User: The target is an SHSP domain-containing protein from bacteria.

Target sequence: MAKSDDQAFEVGDWMPVVDIDETEDTFVVKAELPGVEKDDVSVNIDNGVLTIKGEKKTKTEDKKRHRVECTYGSFVRSFTLPQAIKTEKVEAEYKNGILNLTIPKSEEAKPKQIEVKVK

Starting nanobody, numbered sequentially along the chain: EVQLVESGGGLVQAGGSLRLSCAASGRTLDIVRMGWFRQAPGKERTFVARISTINGRTYYADSVKGRFTISRDNAKNTVYLQMNSLKPEDTAIYYCAAAGADEYGRLRNYWGQGTQVTVSS

Backbone model:
């Protein structure tokens, strides 16, 4: 069965939901990835851009499908972080289909106070 | 946006080997898979092979299983197609493809310009 060139690569519209919170010292990210295995998730931060990508596979071998309402396929989410970070200290935890990232800010990203002398 | 440039096509005798390369540039971290399609004269473009940028898993069209191998060099954002035991029916324009995000985060397909492979008897 031939496929069109646009459909030979699955192009789904699944966009997992993500929360990004900021504290004084960190960015905290939560991504809800139900049904995605840990080995099928990739997290990268490059030039201030956080990229979360992955794949949610369906196991449909040798079965007749009566209703398909779950979302499957590949996804990518990318976010520009507004401040510099300590890339070597990013922590990631994946549990129960939820990806949690803790991303420390660098010292240069923290606010500095200066006194401006008015003449 | 992703740009793809193929290379390595040419003329080869049946039973021979050829290695295609595809270099990706632009927003390459958003790419979730890369692969190869081919289009023979007068026919529709068909799938050949793909590789996931997430976990490295590969998938092949039945017609090329055991003869073609797709691989990827993460550091150079390049995929390769090693084509062994080539047959005249492998003659086609080979297109590199990538699935990556647009500016709204939705996956779309990107295509190269193609490279000609001709397998003579």
């Amino acid at each position: 069965m031939a496929k069109s060139d646009d459909q030979a690569f699955e192009v789904g519209d699944w966009m997992p939901v993500v929360d990004i919170d900021e504290t004084e010292d960190t960015f905290v990210v939560k991504a809800e990835l139900p049904g995605v295995e840990k080995d099928d998730v990739s997290v990268n931060i490059d030039n201030g851009v956080l990229t979360i990508k992955g794949e949610k596979k369906t196991k449909t071998e040798d079965k007749k499908r009566h209703r398909v309402e779950c979302t499957y396929g590949s996804f990518v989410r990318s976010f520009t972080l507004p401040q510099a970070i300590k890339t070597e200290k990013v922590e990631a935890e994946y549990k129960n289909g939820i990806l949690n990232l803790t991303i420390p800010k660098s010292e240069e990203a923290k606010p500095k106070q200066i006194e401006v002398k008015v003449k | 946006e992703v740009q793809l440039v193929e290379s390595g096509g040419g003329l080869v005798q049946a039973g021979g080997s050829l290695r295609l390369s595809c270099a990706a540039s632009g927003r390459t971290l958003d790419i979730v898979r890369m692969g190869w399609f081919r289009q023979a004269p007068g026919k529709e473009r068909t799938f050949v092979a793909r590789i996931s940028t997430i976990n490295g898993r590969t998938y092949y069209a039945d017609s090329v299983k055991g003869r073609f191998t797709i691989s990827r060099d993460n550091a150079k954002n390049t995929v390769y197609l090693q084509m062994n035991s080539l047959k005249p029916e492998d003659t086609a324009i080979y297109y590199c493809a990538a699935a990556g995000a647009d500016e709204y985060g939705r996956l779309r397909n990107y295509w190269g310009q193609g490279t000609q492979v001709t397998v003579s008897s």

Reply: All structures and outcomes here are computed, and none is measured by experiment.

User: In the first round, how would binding shift if the binder took on isoleucine 54 to phenylalanine?

Reply: It is predicted to weaken greatly. Ile54, in CDR2, rests against the target's Asp40, Val41, Lys53 and Gly54. The variant has no reliable pose, so perhaps this design cannot accommodate the larger ring.

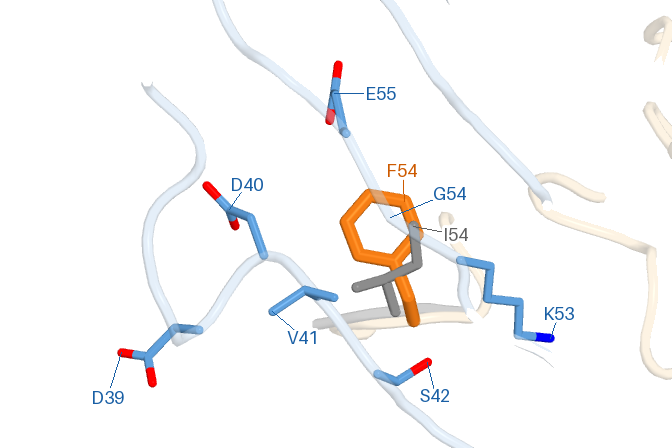
Isoleucine 54 to phenylalanine near the target's Asp40, Val41, Lys53 and Gly54, with the old side chain gray, the new one orange and target residues blue. In every panel, a dashed line is a polar contact in that particular model; only those that persist from model to model count as bonds in the text.

User: Does the arginine 57 to tyrosine variant gain or lose affinity?

Reply: It loses predicted affinity. Arg57, in CDR2, forms a salt bridge with the target's Asp40, despite lying near its positive Lys57. Tyrosine only grazes that lysine, and the lost bridge probably matters most. Elsewhere, binder Leu29 reaches target Asn44 and binder Phe47 reaches target Asp5, while binder Leu107 leaves target Val76.

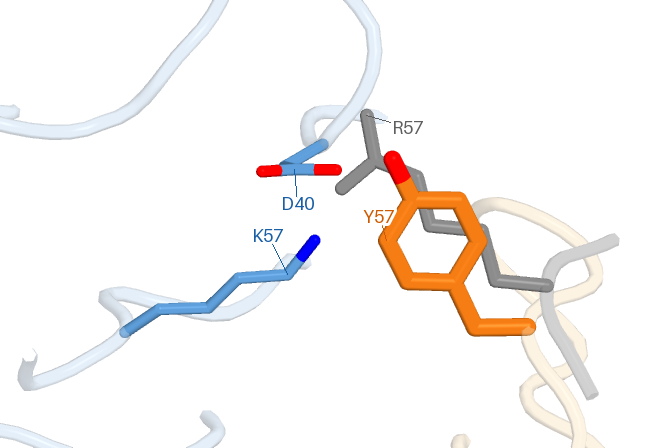
Arginine 57 to tyrosine, with the target's Asp40 and Lys57.

User: Is serine 52 to alanine a gain or a loss for binding?

Reply: Seemingly a large loss, with no dependable pose predicted. Ser52 only brushes the target's Glu55, so the contacts don't explain it. Its hydroxyl may help shape CDR2.

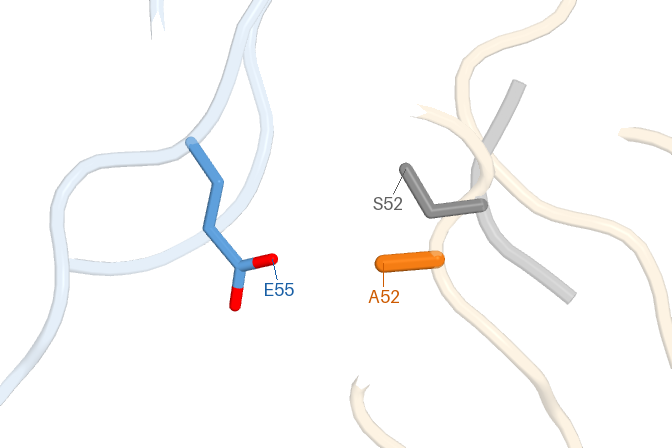
Serine 52 to alanine, with the target's Glu55.

User: In the model, does leucine 107 to glutamate tighten or loosen the complex?

Reply: It loosens the modelled complex sharply, leaving the pose uncertain. Leu107, in CDR3, lies against the target's Val11, Ser74 and Val76. Burying a negative charge on this largely nonpolar patch is probably costly.

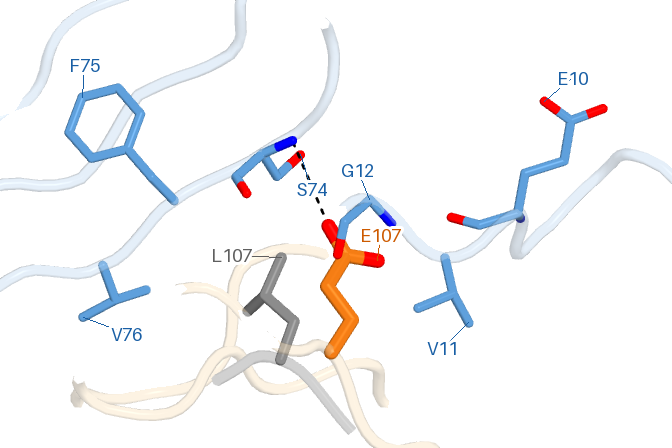
Leucine 107 to glutamate, with the target's Val11, Ser74 and Val76.

User: Is the effect of valine 32 to alanine on affinity positive, negative or null?

Reply: Strongly negative in the prediction, and no convincing pose emerges. Val32, in CDR1, nestles against the target's Lys53 and Ser74, a space alanine may be too small to fill.

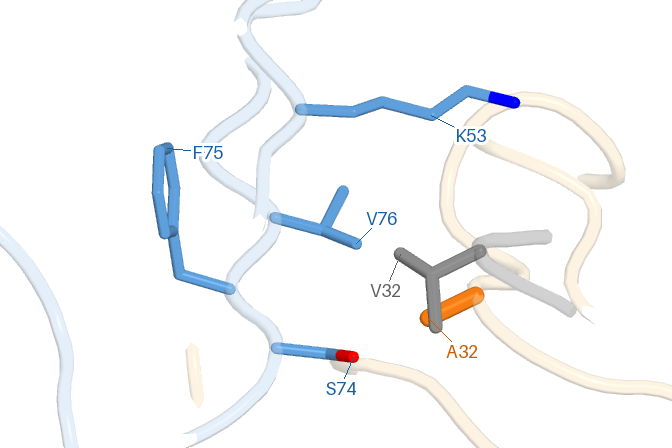
Valine 32 to alanine, with the target's Lys53 and Ser74.

User: How would binding shift with isoleucine 54 to lysine?

Reply: It would likely weaken a great deal, and the model finds no trustworthy pose. Lysine might pair with the target's Asp40, but it gives up isoleucine's nonpolar packing and brings positive charge near the target's Lys53.

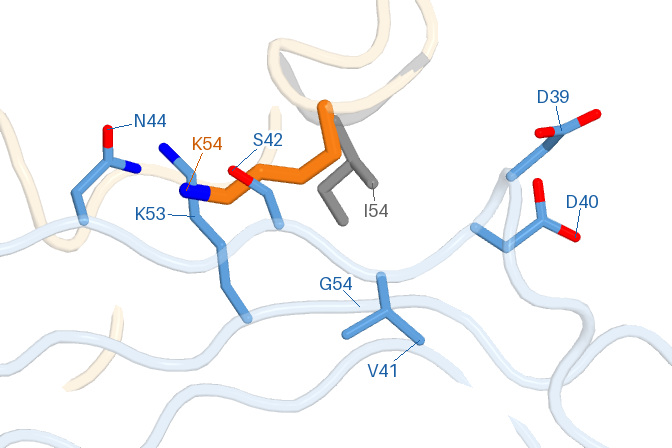
Isoleucine 54 to lysine, laid onto the earlier design's pose, with the target's Asp40, Val41 and Lys53.

User: Tell me whether valine 32 to tyrosine gains or loses affinity.

Reply: It loses much of its predicted affinity and has no settled pose. With both a smaller and a larger side chain faring badly, the space by the target's Lys53 and Ser74 seems closely matched to valine.

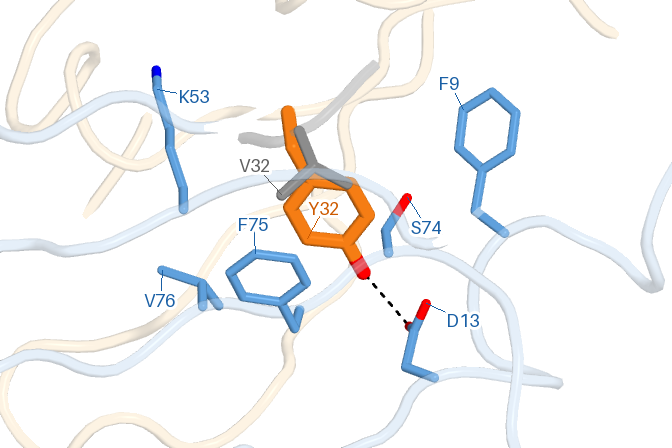
Valine 32 to tyrosine, with the target's Lys53, Ser74 and Val76.

User: In your view, is arginine 33 to lysine a gain or a loss?

Reply: A predicted gain, and this variant becomes the working design. Arg33, in CDR1, lies against the target's Phe9 and hydrogen-bonds to its Ser74 and Glu10 backbone. Lysine keeps only the Phe9 contact, while binder Asn55 gains a hydrogen bond to the target's Asp39 backbone. The slimmer side chain may let the loops settle better, though the contacts leave the reason unclear.

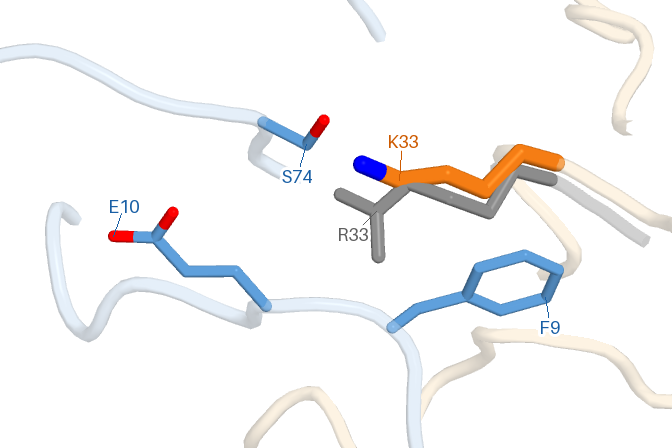
Arginine 33 to lysine, with the target's Phe9, Glu10 and Ser74.

User: Does threonine 53 to lysine tighten or loosen the modelled complex?

Reply: It loosens it severely in the model, with no credible pose. The binder's Thr53, in CDR2, hydrogen-bonds to the target's Lys53. The mutation probably trades that bond for repulsion between like charges.

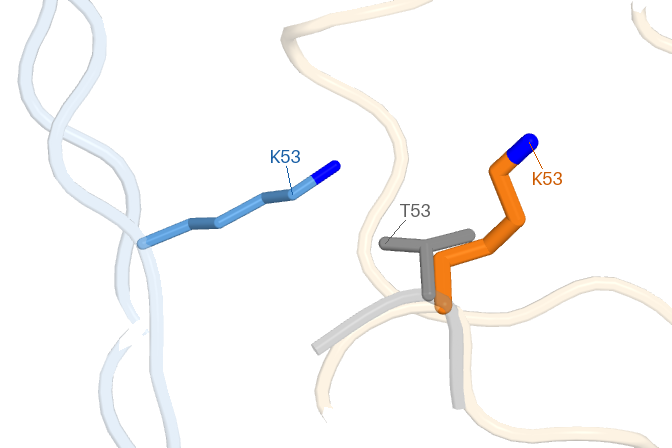
Threonine 53 to lysine on the binder, with the target's Lys53.

User: Is the effect of valine 32 to lysine positive, negative or null?

Reply: Heavily negative for computed affinity, and the pose is unresolved. A long, charged side chain replaces compact valine beside the target's Lys53. Poor fit could explain all the mutations here, with repulsion perhaps adding to this one.

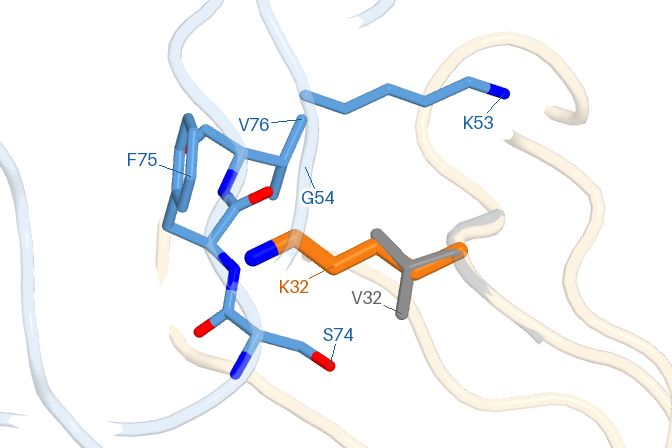
Valine 32 to lysine, laid onto the earlier design's pose, with the target's Lys53 and Ser74.

User: How would binding shift if the working design, now with Lys33, took on arginine 57 to tyrosine?

Reply: It is predicted to weaken. Tyrosine again gives up the salt bridge to the target's Asp40 and scarcely reaches its Lys57. Binder Asn55 also loses its bond to the target's Asp39 backbone, suggesting that the arginine helps hold CDR2 against this acidic loop.

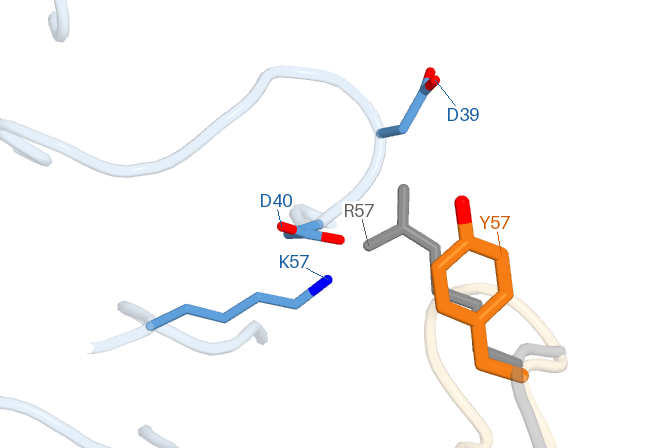
Arginine 57 to tyrosine, with the target's Asp39, Asp40 and Lys57.

User: Does alanine 97 to asparagine gain or lose affinity?

Reply: It loses predicted affinity by a wide margin and yields no firm pose. Ala97, at the base of CDR3, touches the target's Phe9. A larger, polar amide probably crowds that ring and lacks hydrogen-bond partners.

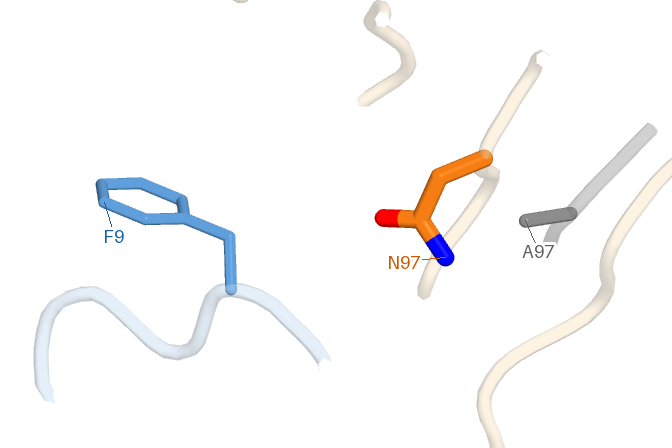
Alanine 97 to asparagine, with the target's Phe9.

User: Would you call alanine 99 to leucine a gain or a loss?

Reply: A gain in the prediction, so Leu99 joins Lys33 in the working design. Both side chains at this CDR3 position touch the target's Phe9, but leucine offers more nonpolar surface and probably encloses it better. Binder Lys33 also gains a salt bridge to target Glu55, while binder Leu107 slips off target Val11.

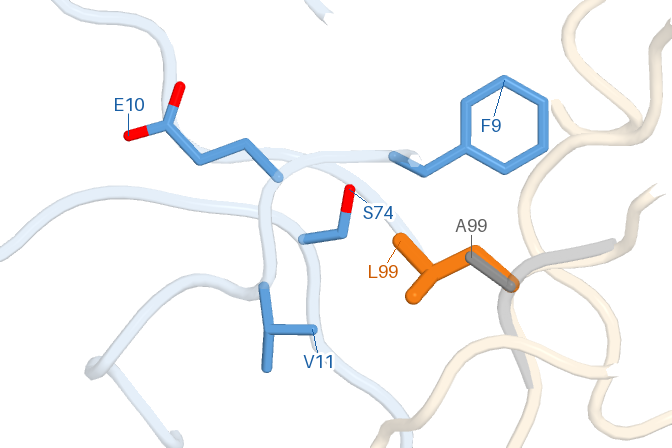
Alanine 99 to leucine, with the target's Phe9 and Val11.

User: On this working design, does isoleucine 54 to phenylalanine tighten or loosen the complex?

Reply: Neither; the modelled complex holds about as well, and Ile54 stays. The ring keeps contact with the target's Asp40, Lys53 and Gly54, but exchanges Val41 and Ser42 for Glu55. Binder Leu107 loses touch with target Phe75. Given the first round, tolerance for the ring seems to depend on the rest of the binder.

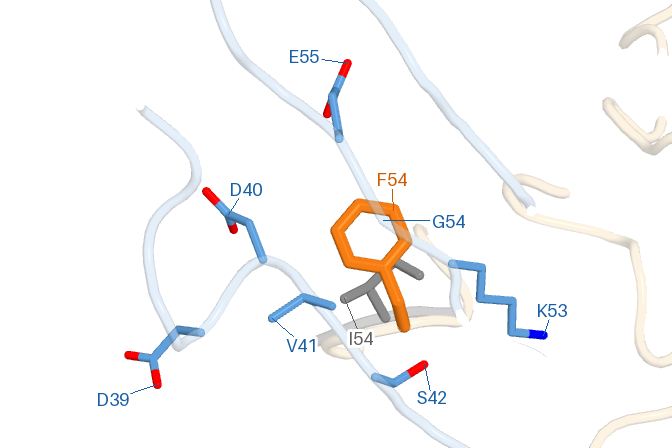
Isoleucine 54 to phenylalanine, with the target's Asp40, Val41, Ser42, Lys53, Gly54 and Glu55.

User: Is the effect of leucine 29 to asparagine positive, negative or null?

Reply: Positive for predicted affinity, and Asn29 enters the working design. Leu29, in CDR1, presses against the target's Asp46. Asparagine hydrogen-bonds to that residue instead and keeps the backbone bond to the target's Lys53. An amide likely suits an acidic neighbor better than a hydrocarbon does.

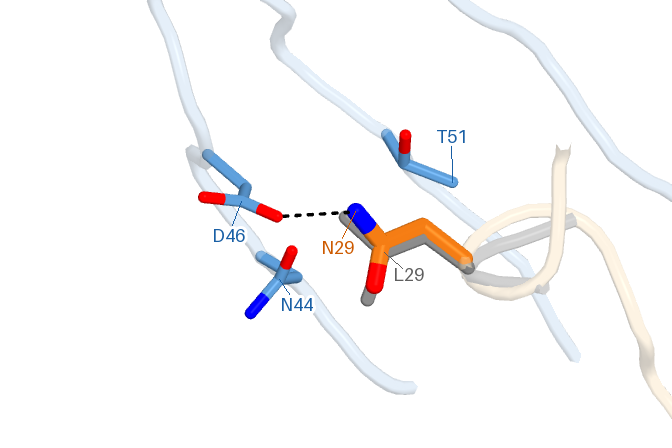
Leucine 29 to asparagine, with the target's Asn44, Asp46 and Thr51.

User: How would binding shift with leucine 107 to tryptophan?

Reply: It is expected to weaken greatly. Tryptophan keeps leucine's contacts with the target's Ser74, Phe75 and Val76, reaches its Val11 and hydrogen-bonds to its Gly12 backbone. However, binder Lys33 loses its salt bridge to target Glu55, and the framework's Phe37 and Arg45 both let go of target Gln7. The bulky ring may win local contacts by displacing the wider interface.

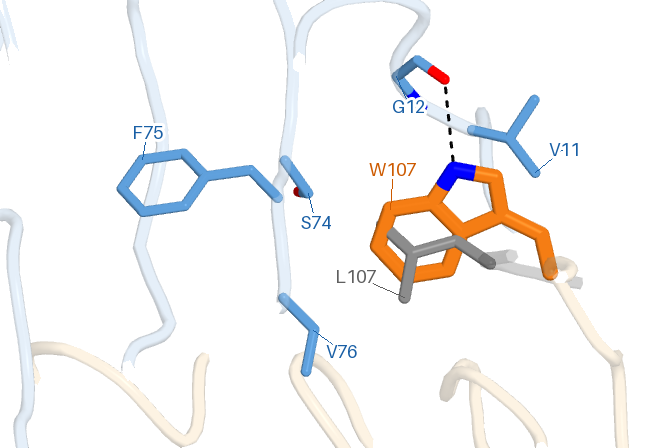
Leucine 107 to tryptophan, with the target's Val11, Gly12, Ser74, Phe75 and Val76.

User: Which design is best overall?

Reply: The one carrying leucine 29 to asparagine, arginine 33 to lysine and alanine 99 to leucine. It is predicted to bind far better than the start, and its modelled interface is reliable.

Final sequence: EVQLVESGGGLVQAGGSLRLSCAASGRTNDIVKMGWFRQAPGKERTFVARISTINGRTYYADSVKGRFTISRDNAKNTVYLQMNSLKPEDTAIYYCAALGADEYGRLRNYWGQGTQVTVSS

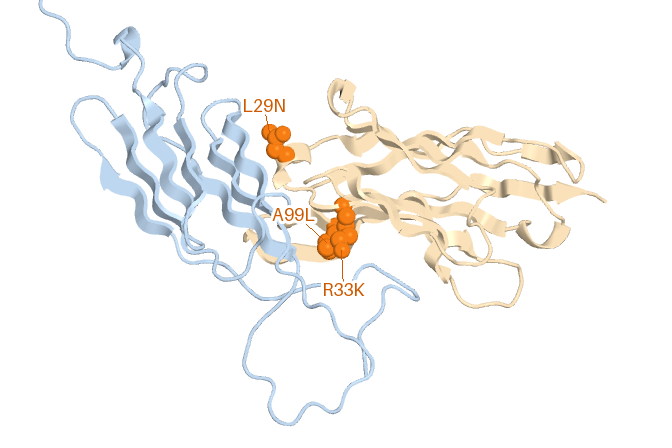
The final complex, with the target pale blue, the binder pale orange and the mutated side chains as orange spheres.

User: What does this target want from a binder?

Reply: The predictions favor enclosing the target's Phe9 with a small Ala97, a larger nonpolar Leu99 and Lys33, which also pairs with the target's Glu55. Binder Phe37, Arg50 and Asn109 touch the same ring, though no round tests them.

Along the target's strands, they favor aliphatic side chains of moderate size: Val32 against its Lys53 and Ser74, Ile54 against its Val41 and Gly54, and Leu107 against its Ser74 to Val76. Charged target residues suit polar partners, with binder Asn29 at Asp46, Thr53 at Lys53, and Asn55 and Arg57 at Asp40.

The predictions argue against lysine at binder positions 32, 53 and 54, all near the target's Lys53. They also disfavor resizing Val32, removing the Ser52 hydroxyl or the Arg57 salt bridge, placing an amide at 97, and adding negative charge or great bulk at 107.